# Nanobody mutations against a PRC-barrel domain-containing protein from Bacillota

Target sequence: MAYVLRISEFQSKDVVRLSDGKRLGRVADVEIDPDAGRVLALVVPKGGGMFSWFRRPEETVVRWEDIETIGVDVILVRTPDSPAARLPEGKS

Starting nanobody (both chains numbered sequentially): QVQLVESGGGLVQAGGSLRLSCTASGYIYRPVFMAWYRQAPGKERELVAAILDTGEKYYADSVKGRFTISRDNTKNTVSLQMDSLKPEDTAVYYCNALARPRGGDYSENFWGQGTQVTVSS

All structures and binding outcomes here are computational predictions, and none has been measured.

## L52F/S107H

Following L52F/S107H, predicted binding is reduced. In the starting design, our first reference, CDR2 residue L52 rests against target L76, and CDR3 residue S107 hydrogen-bonds to target D14. Both replacements are bulkier, but the candidate has no reliable pose to show whether either crowds the site.

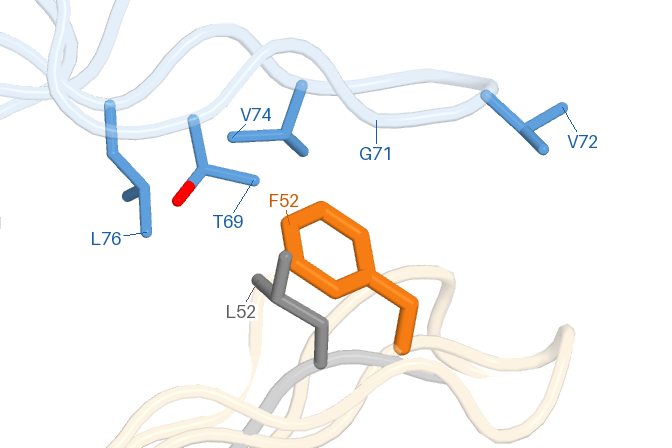
L52F near target T69, V74 and L76, with the old side chain gray, the new one orange and target residues blue. Throughout, dashed lines are the polar contacts of just the one model drawn; the description keeps to bonds found in a majority of the models.

## L52N/T54E

With L52N/T54E, binding is expected to fall sharply. The candidate cannot be placed confidently. Asparagine is a poor substitute for leucine against target L76, and glutamate adds charge at a CDR2 position that grazes target V72, so either could be responsible.

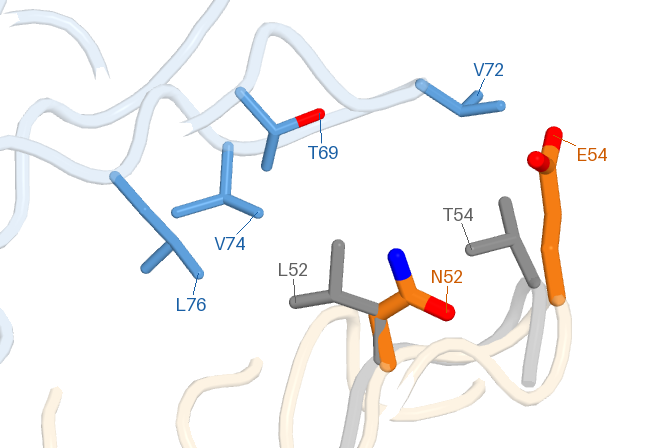
L52N/T54E overlaid on the reference pose, near target V72, V74 and L76.

## L98R/N109R

The L98R/N109R candidate is predicted to be a much weaker binder, with no dependable pose. In CDR3, L98 lies against target V74 and N109 brushes target G21 and R23. The arginines plausibly spoil a hydrophobic contact and bring positive charge too near that R23.

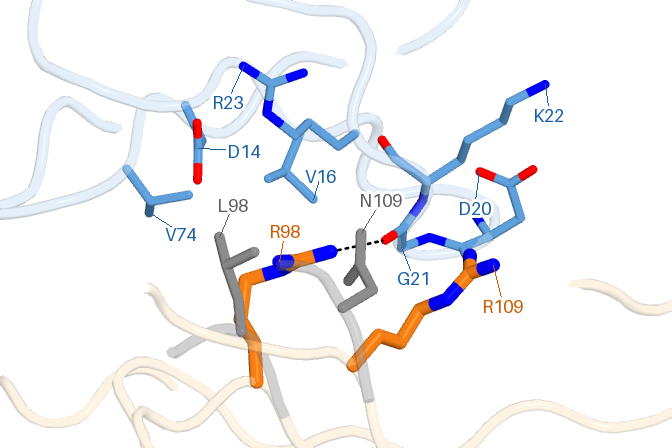
L98R/N109R among target V16, G21, R23 and V74.

## F33L/Y58K

Bearing F33L/Y58K, the nanobody binds with about the same predicted strength, so the reference stays. In CDR1, L33 keeps the phenylalanine's contact with target L76 but loses L18. In CDR2, K58 trades the tyrosine's packing against target L18 and L76 for a salt bridge to E68. These changes may offset each other.

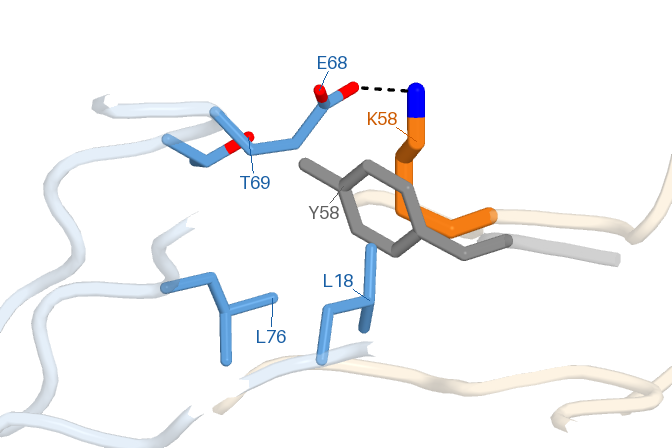
Y58K beside target L18, E68 and L76.

## Y58K/N109T

The Y58K/N109T candidate's modelled grip is tighter, and it becomes the reference. K58 again pairs with target E68 and also touches T69, while T109 only skims target R23. Binder R30 gains a salt bridge to target D73. Lysine suits its acidic neighbor, though that same pairing brought no net gain alongside F33L.

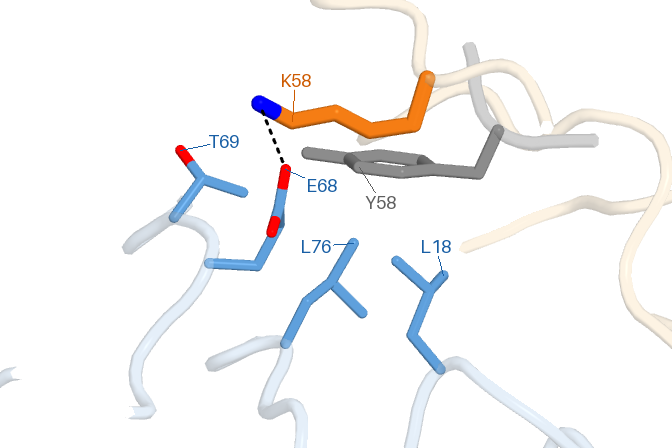
Y58K with target L18, E68, T69 and L76.

## D53L/S107W

After D53L/S107W, predicted binding drops. In CDR2, D53 sits near the like-charged target D73, but it also hydrogen-bonds to the backbone of V72 and D73, which leucine's side chain cannot do. W107 leans on target D14 without serine's hydrogen bond, and binder R30 loses its salt bridge. The lost polar contacts probably outweigh any relief from repulsion.

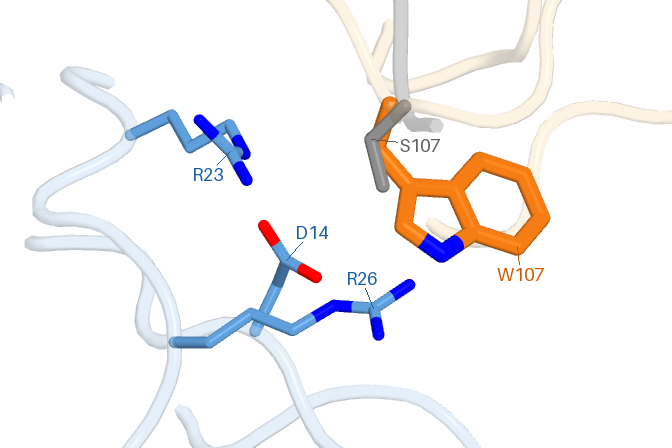
S107W near target D14, R23 and R26.

## R30Y/L98D/S107Y

For R30Y/L98D/S107Y, binding is expected to decrease steeply, and no trustworthy pose emerges. The mutations remove the CDR1 arginine that pairs with target D73, put an acid where L98 meets the acidic target D14, and replace the serine bonded to that aspartate. Any of these could hurt.

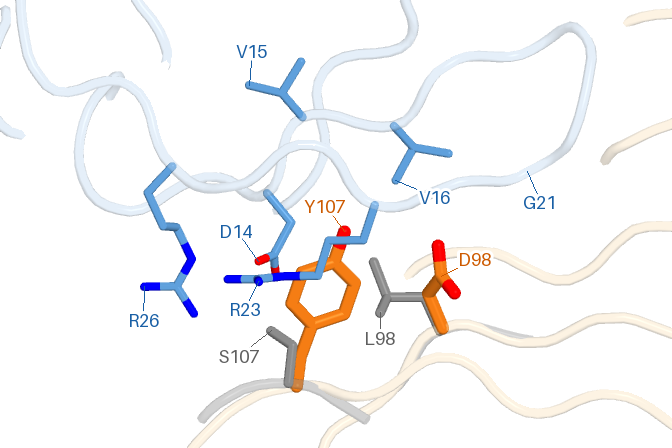
S107Y and L98D overlaid on the reference pose, near target D14, V16 and R23.

## V32P/F33L

Built from the reference, V32P/F33L is the stronger binder by prediction and takes its place. In CDR1, P32 keeps valine's contacts with target D73 and V74, while L33 holds target V16 and L76 but releases L18. Binder L98 now reaches target V16 and R23, and binder R30 loses its salt bridge. Proline may steady the loop, but neither mutation is tested alone.

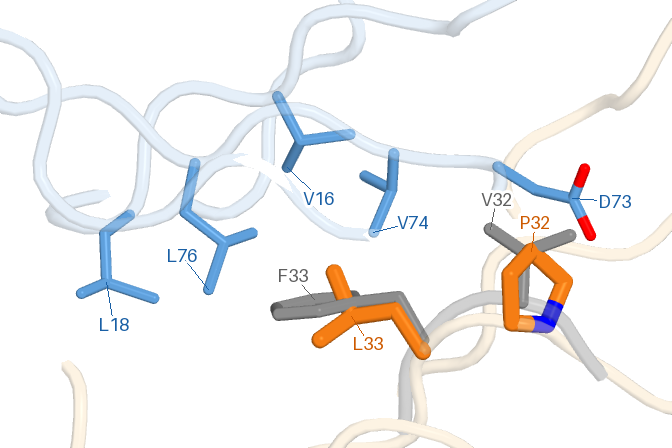
V32P/F33L against target V16, L18, D73, V74 and L76.

## L33A/L98S/D105G

Carrying L33A/L98S/D105G, the nanobody is predicted to bind far less strongly, and its pose is uncertain. L33 and L98 together cover target V16, V74 and L76, so shrinking both probably leaves that hydrophobic patch poorly filled. D105 in CDR3 bonds to target R26 through its backbone, which glycine could still do, though with added flexibility.

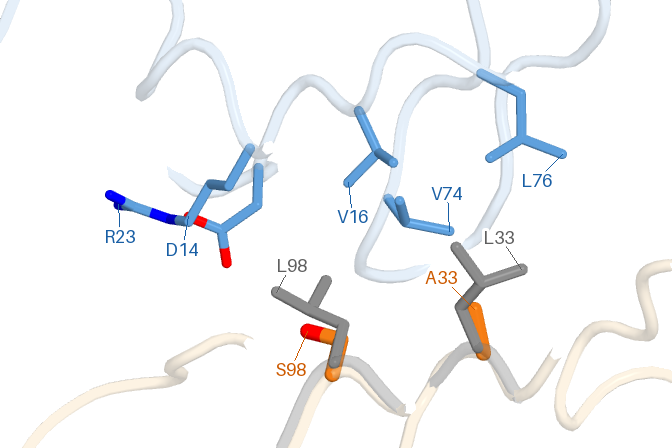
L33A and L98S overlaid on the reference pose, near target V16, V74 and L76.

## T54H/L98N

With T54H/L98N, the computed grip is much looser. H54 makes fuller contact with target V72, but N98 retains only V16 from the leucine's contacts with target D14, V16, R23 and V74. That lost packing is the likelier cause, consistent with the other polar replacements at 98.

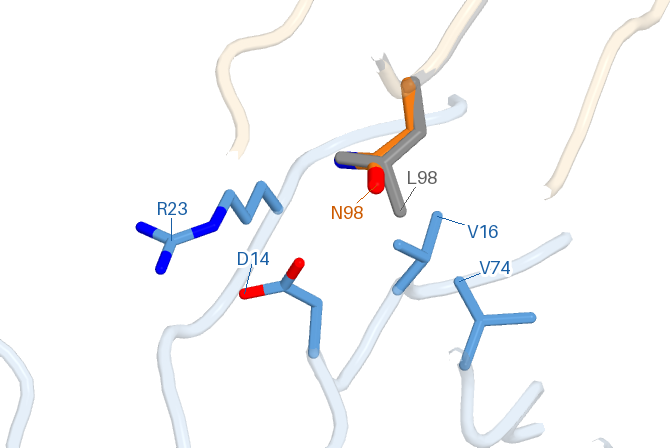
L98N among target D14, V16, R23 and V74.

## K58G/T109R

Following K58G/T109R, predicted binding is greatly reduced, with no credible pose. Glycine cannot supply K58's salt bridge to target E68, hydrogen bond to T69 or packing against L18. Arginine at 109 may again be repelled by target R23.

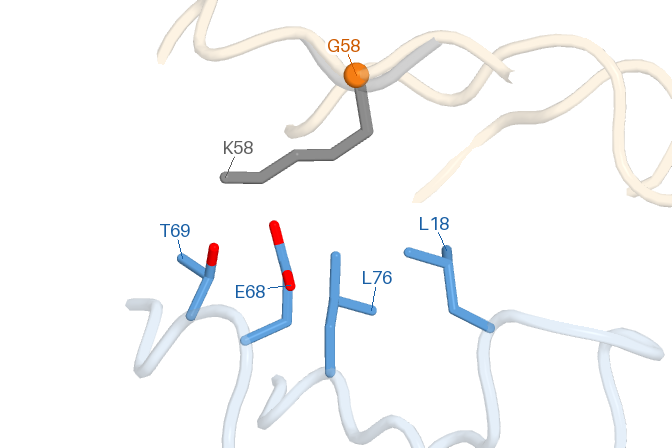
K58G overlaid on the reference pose, near target L18, E68 and T69.

## L33Y/D105P

With L33Y/D105P, binding is expected to stay about level, and the reference is unchanged. Y33 adds target L18 and V74 to leucine's contacts, and P105 preserves the backbone hydrogen bond to target R26. Position 33 seems to accept a ring, but the extra packing brings no net benefit here.

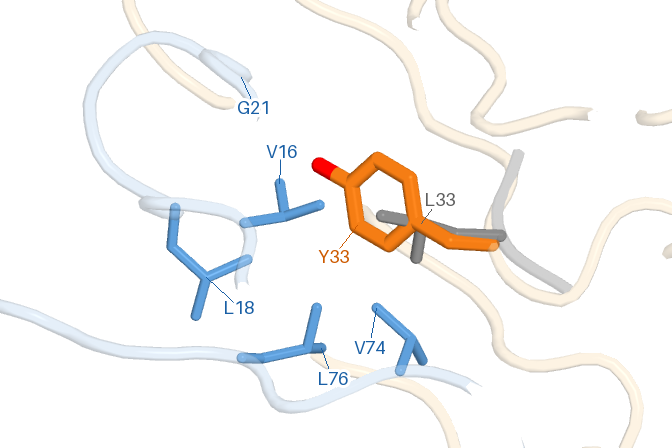
L33Y against target V16, L18, V74 and L76.

## R30S/E56T

The R30S/E56T candidate is predicted to be neither stronger nor weaker, and is not kept. By now R30 has no steady target contact, and neither does serine. In CDR2, T56 loses glutamate's hydrogen bond to target T69, which suggests that bond is dispensable.

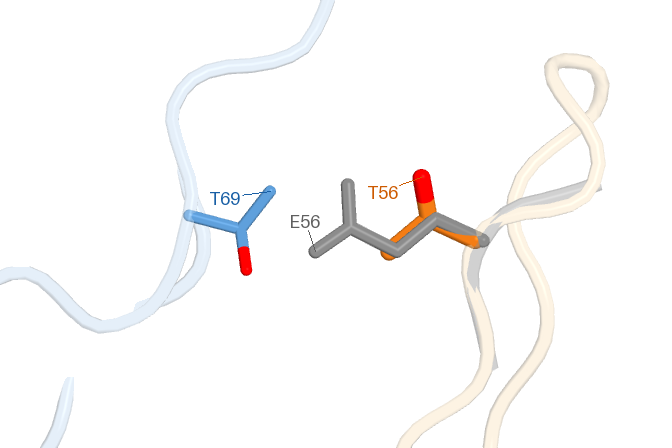
E56T beside target T69.

## A50W/Y106E/S107N

Bearing A50W/Y106E/S107N, the nanobody binds more strongly in the model and becomes the reference. In CDR2, A50 hardly reaches target L18, whereas W50 spreads across L18, E68, T69 and L76. In CDR3, E106 exchanges tyrosine's packing against target R26 for a salt bridge to R23, despite the nearby acidic D14. N107 preserves serine's hydrogen bonds to target D14 and R23. Both the filled space and the charge pair could contribute.

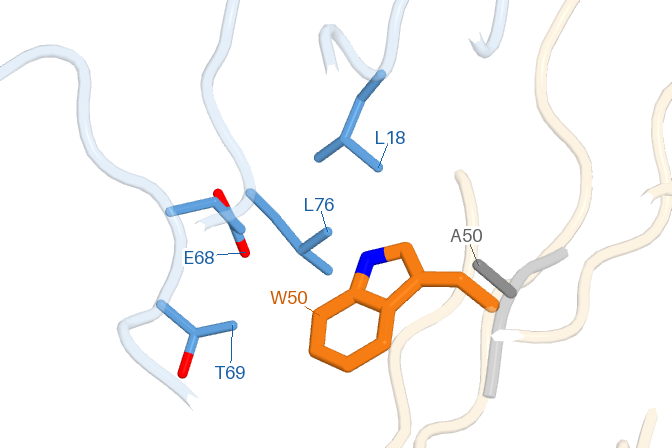
A50W against target L18, E68, T69 and L76.

## W50H/T54L/N107D

The predicted grip of W50H/T54L/N107D is far looser. The smaller H50 keeps only target L76, and L54, like threonine, just grazes target V72. D107 replaces the hydrogen bond to target D14 with a like-charge encounter. Lost packing and repulsion probably add up.

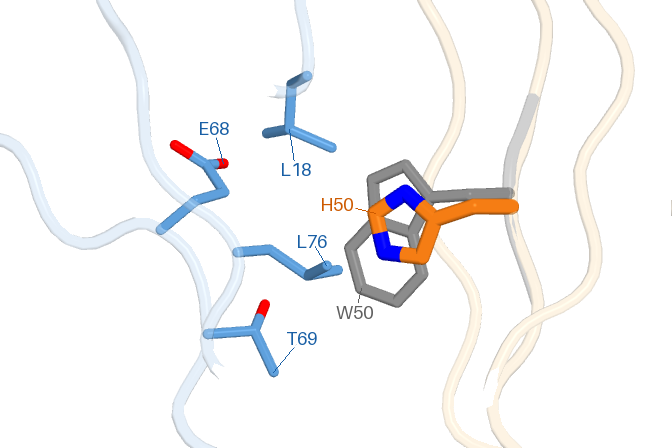
W50H near target L18, E68, T69 and L76.

## T54I/N107D

After T54I/N107D, predicted binding is reduced. I54 still scarcely meets target V72, and D107 again faces target D14 without the hydrogen bond. This loss is milder than the previous one, which points to a benefit from W50, although position 54 differs too.

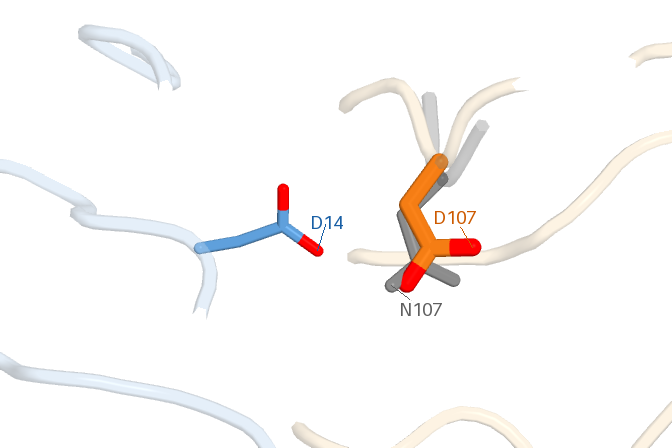
N107D beside target D14.

## N107F/T109L

With N107F/T109L, binding is expected to decrease. F107 lies against target D14 and D73 and keeps its backbone bond to R23, but its ring cannot hydrogen-bond to D14. L109 only brushes target G21, while binder L98 loses target D14 and R23 and regains V74. The missing hydrogen bond is a plausible cause.

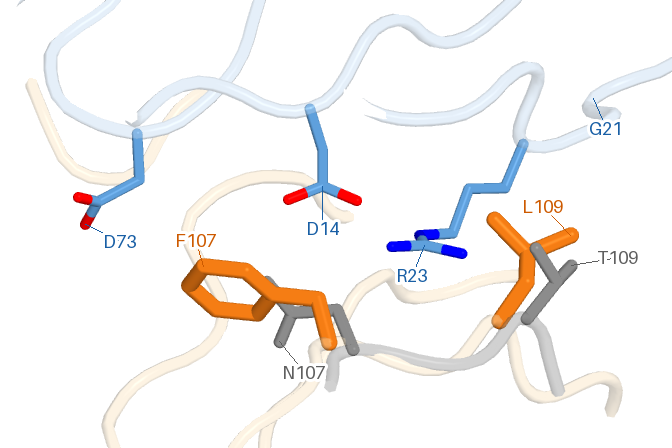
N107F/T109L near target D14, G21, R23 and D73.

## What this target wants from a binder

The best design carries V32P/F33L/A50W/Y58K/Y106E/S107N/N109T. It is predicted to bind far better than the start, with moderate confidence in the modelled interface.

Final sequence: QVQLVESGGGLVQAGGSLRLSCTASGYIYRPPLMAWYRQAPGKERELVAWILDTGEKKYADSVKGRFTISRDNTKNTVSLQMDSLKPEDTAVYYCNALARPRGGDENETFWGQGTQVTVSS

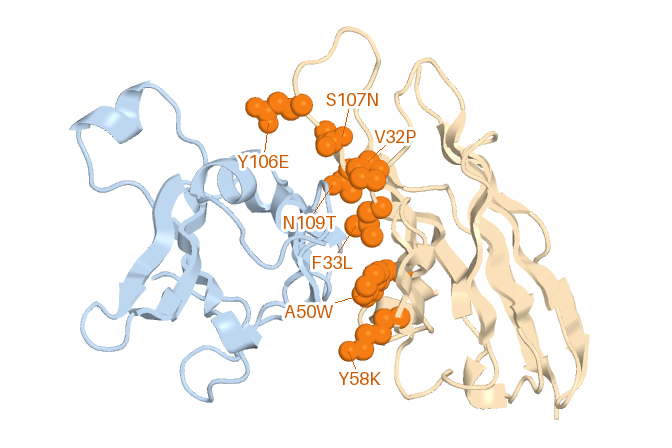
The final complex, with the target pale blue, the binder pale orange and side chains that differ from the start as orange spheres.

The predictions favor hydrophobic cover for the target's strand residues V16, V74 and L76 and loop residue L18. Binder P32, W50, L52 and a leucine or aromatic ring at 33 supply it, with leucine at 98 packing alongside against target D14 and R23. Framework residues Y37 and L47, never varied, hold the target loop from L18 to G21.

Around that patch, the models prefer complementary polar groups: binder K58 for target E68, binder E106 for target R23, and a small neutral hydrogen-bond donor, serine or asparagine, at 107 for target D14.

They disfavor polar or charged residues at 98, an acid or a ring at 107, arginine at 109, and cutting back the side chains at 50 or 58. Replacements at 52 and 54 also appear only in weaker predicted binders. Because every candidate combines mutations, these preferences for individual positions remain inferences.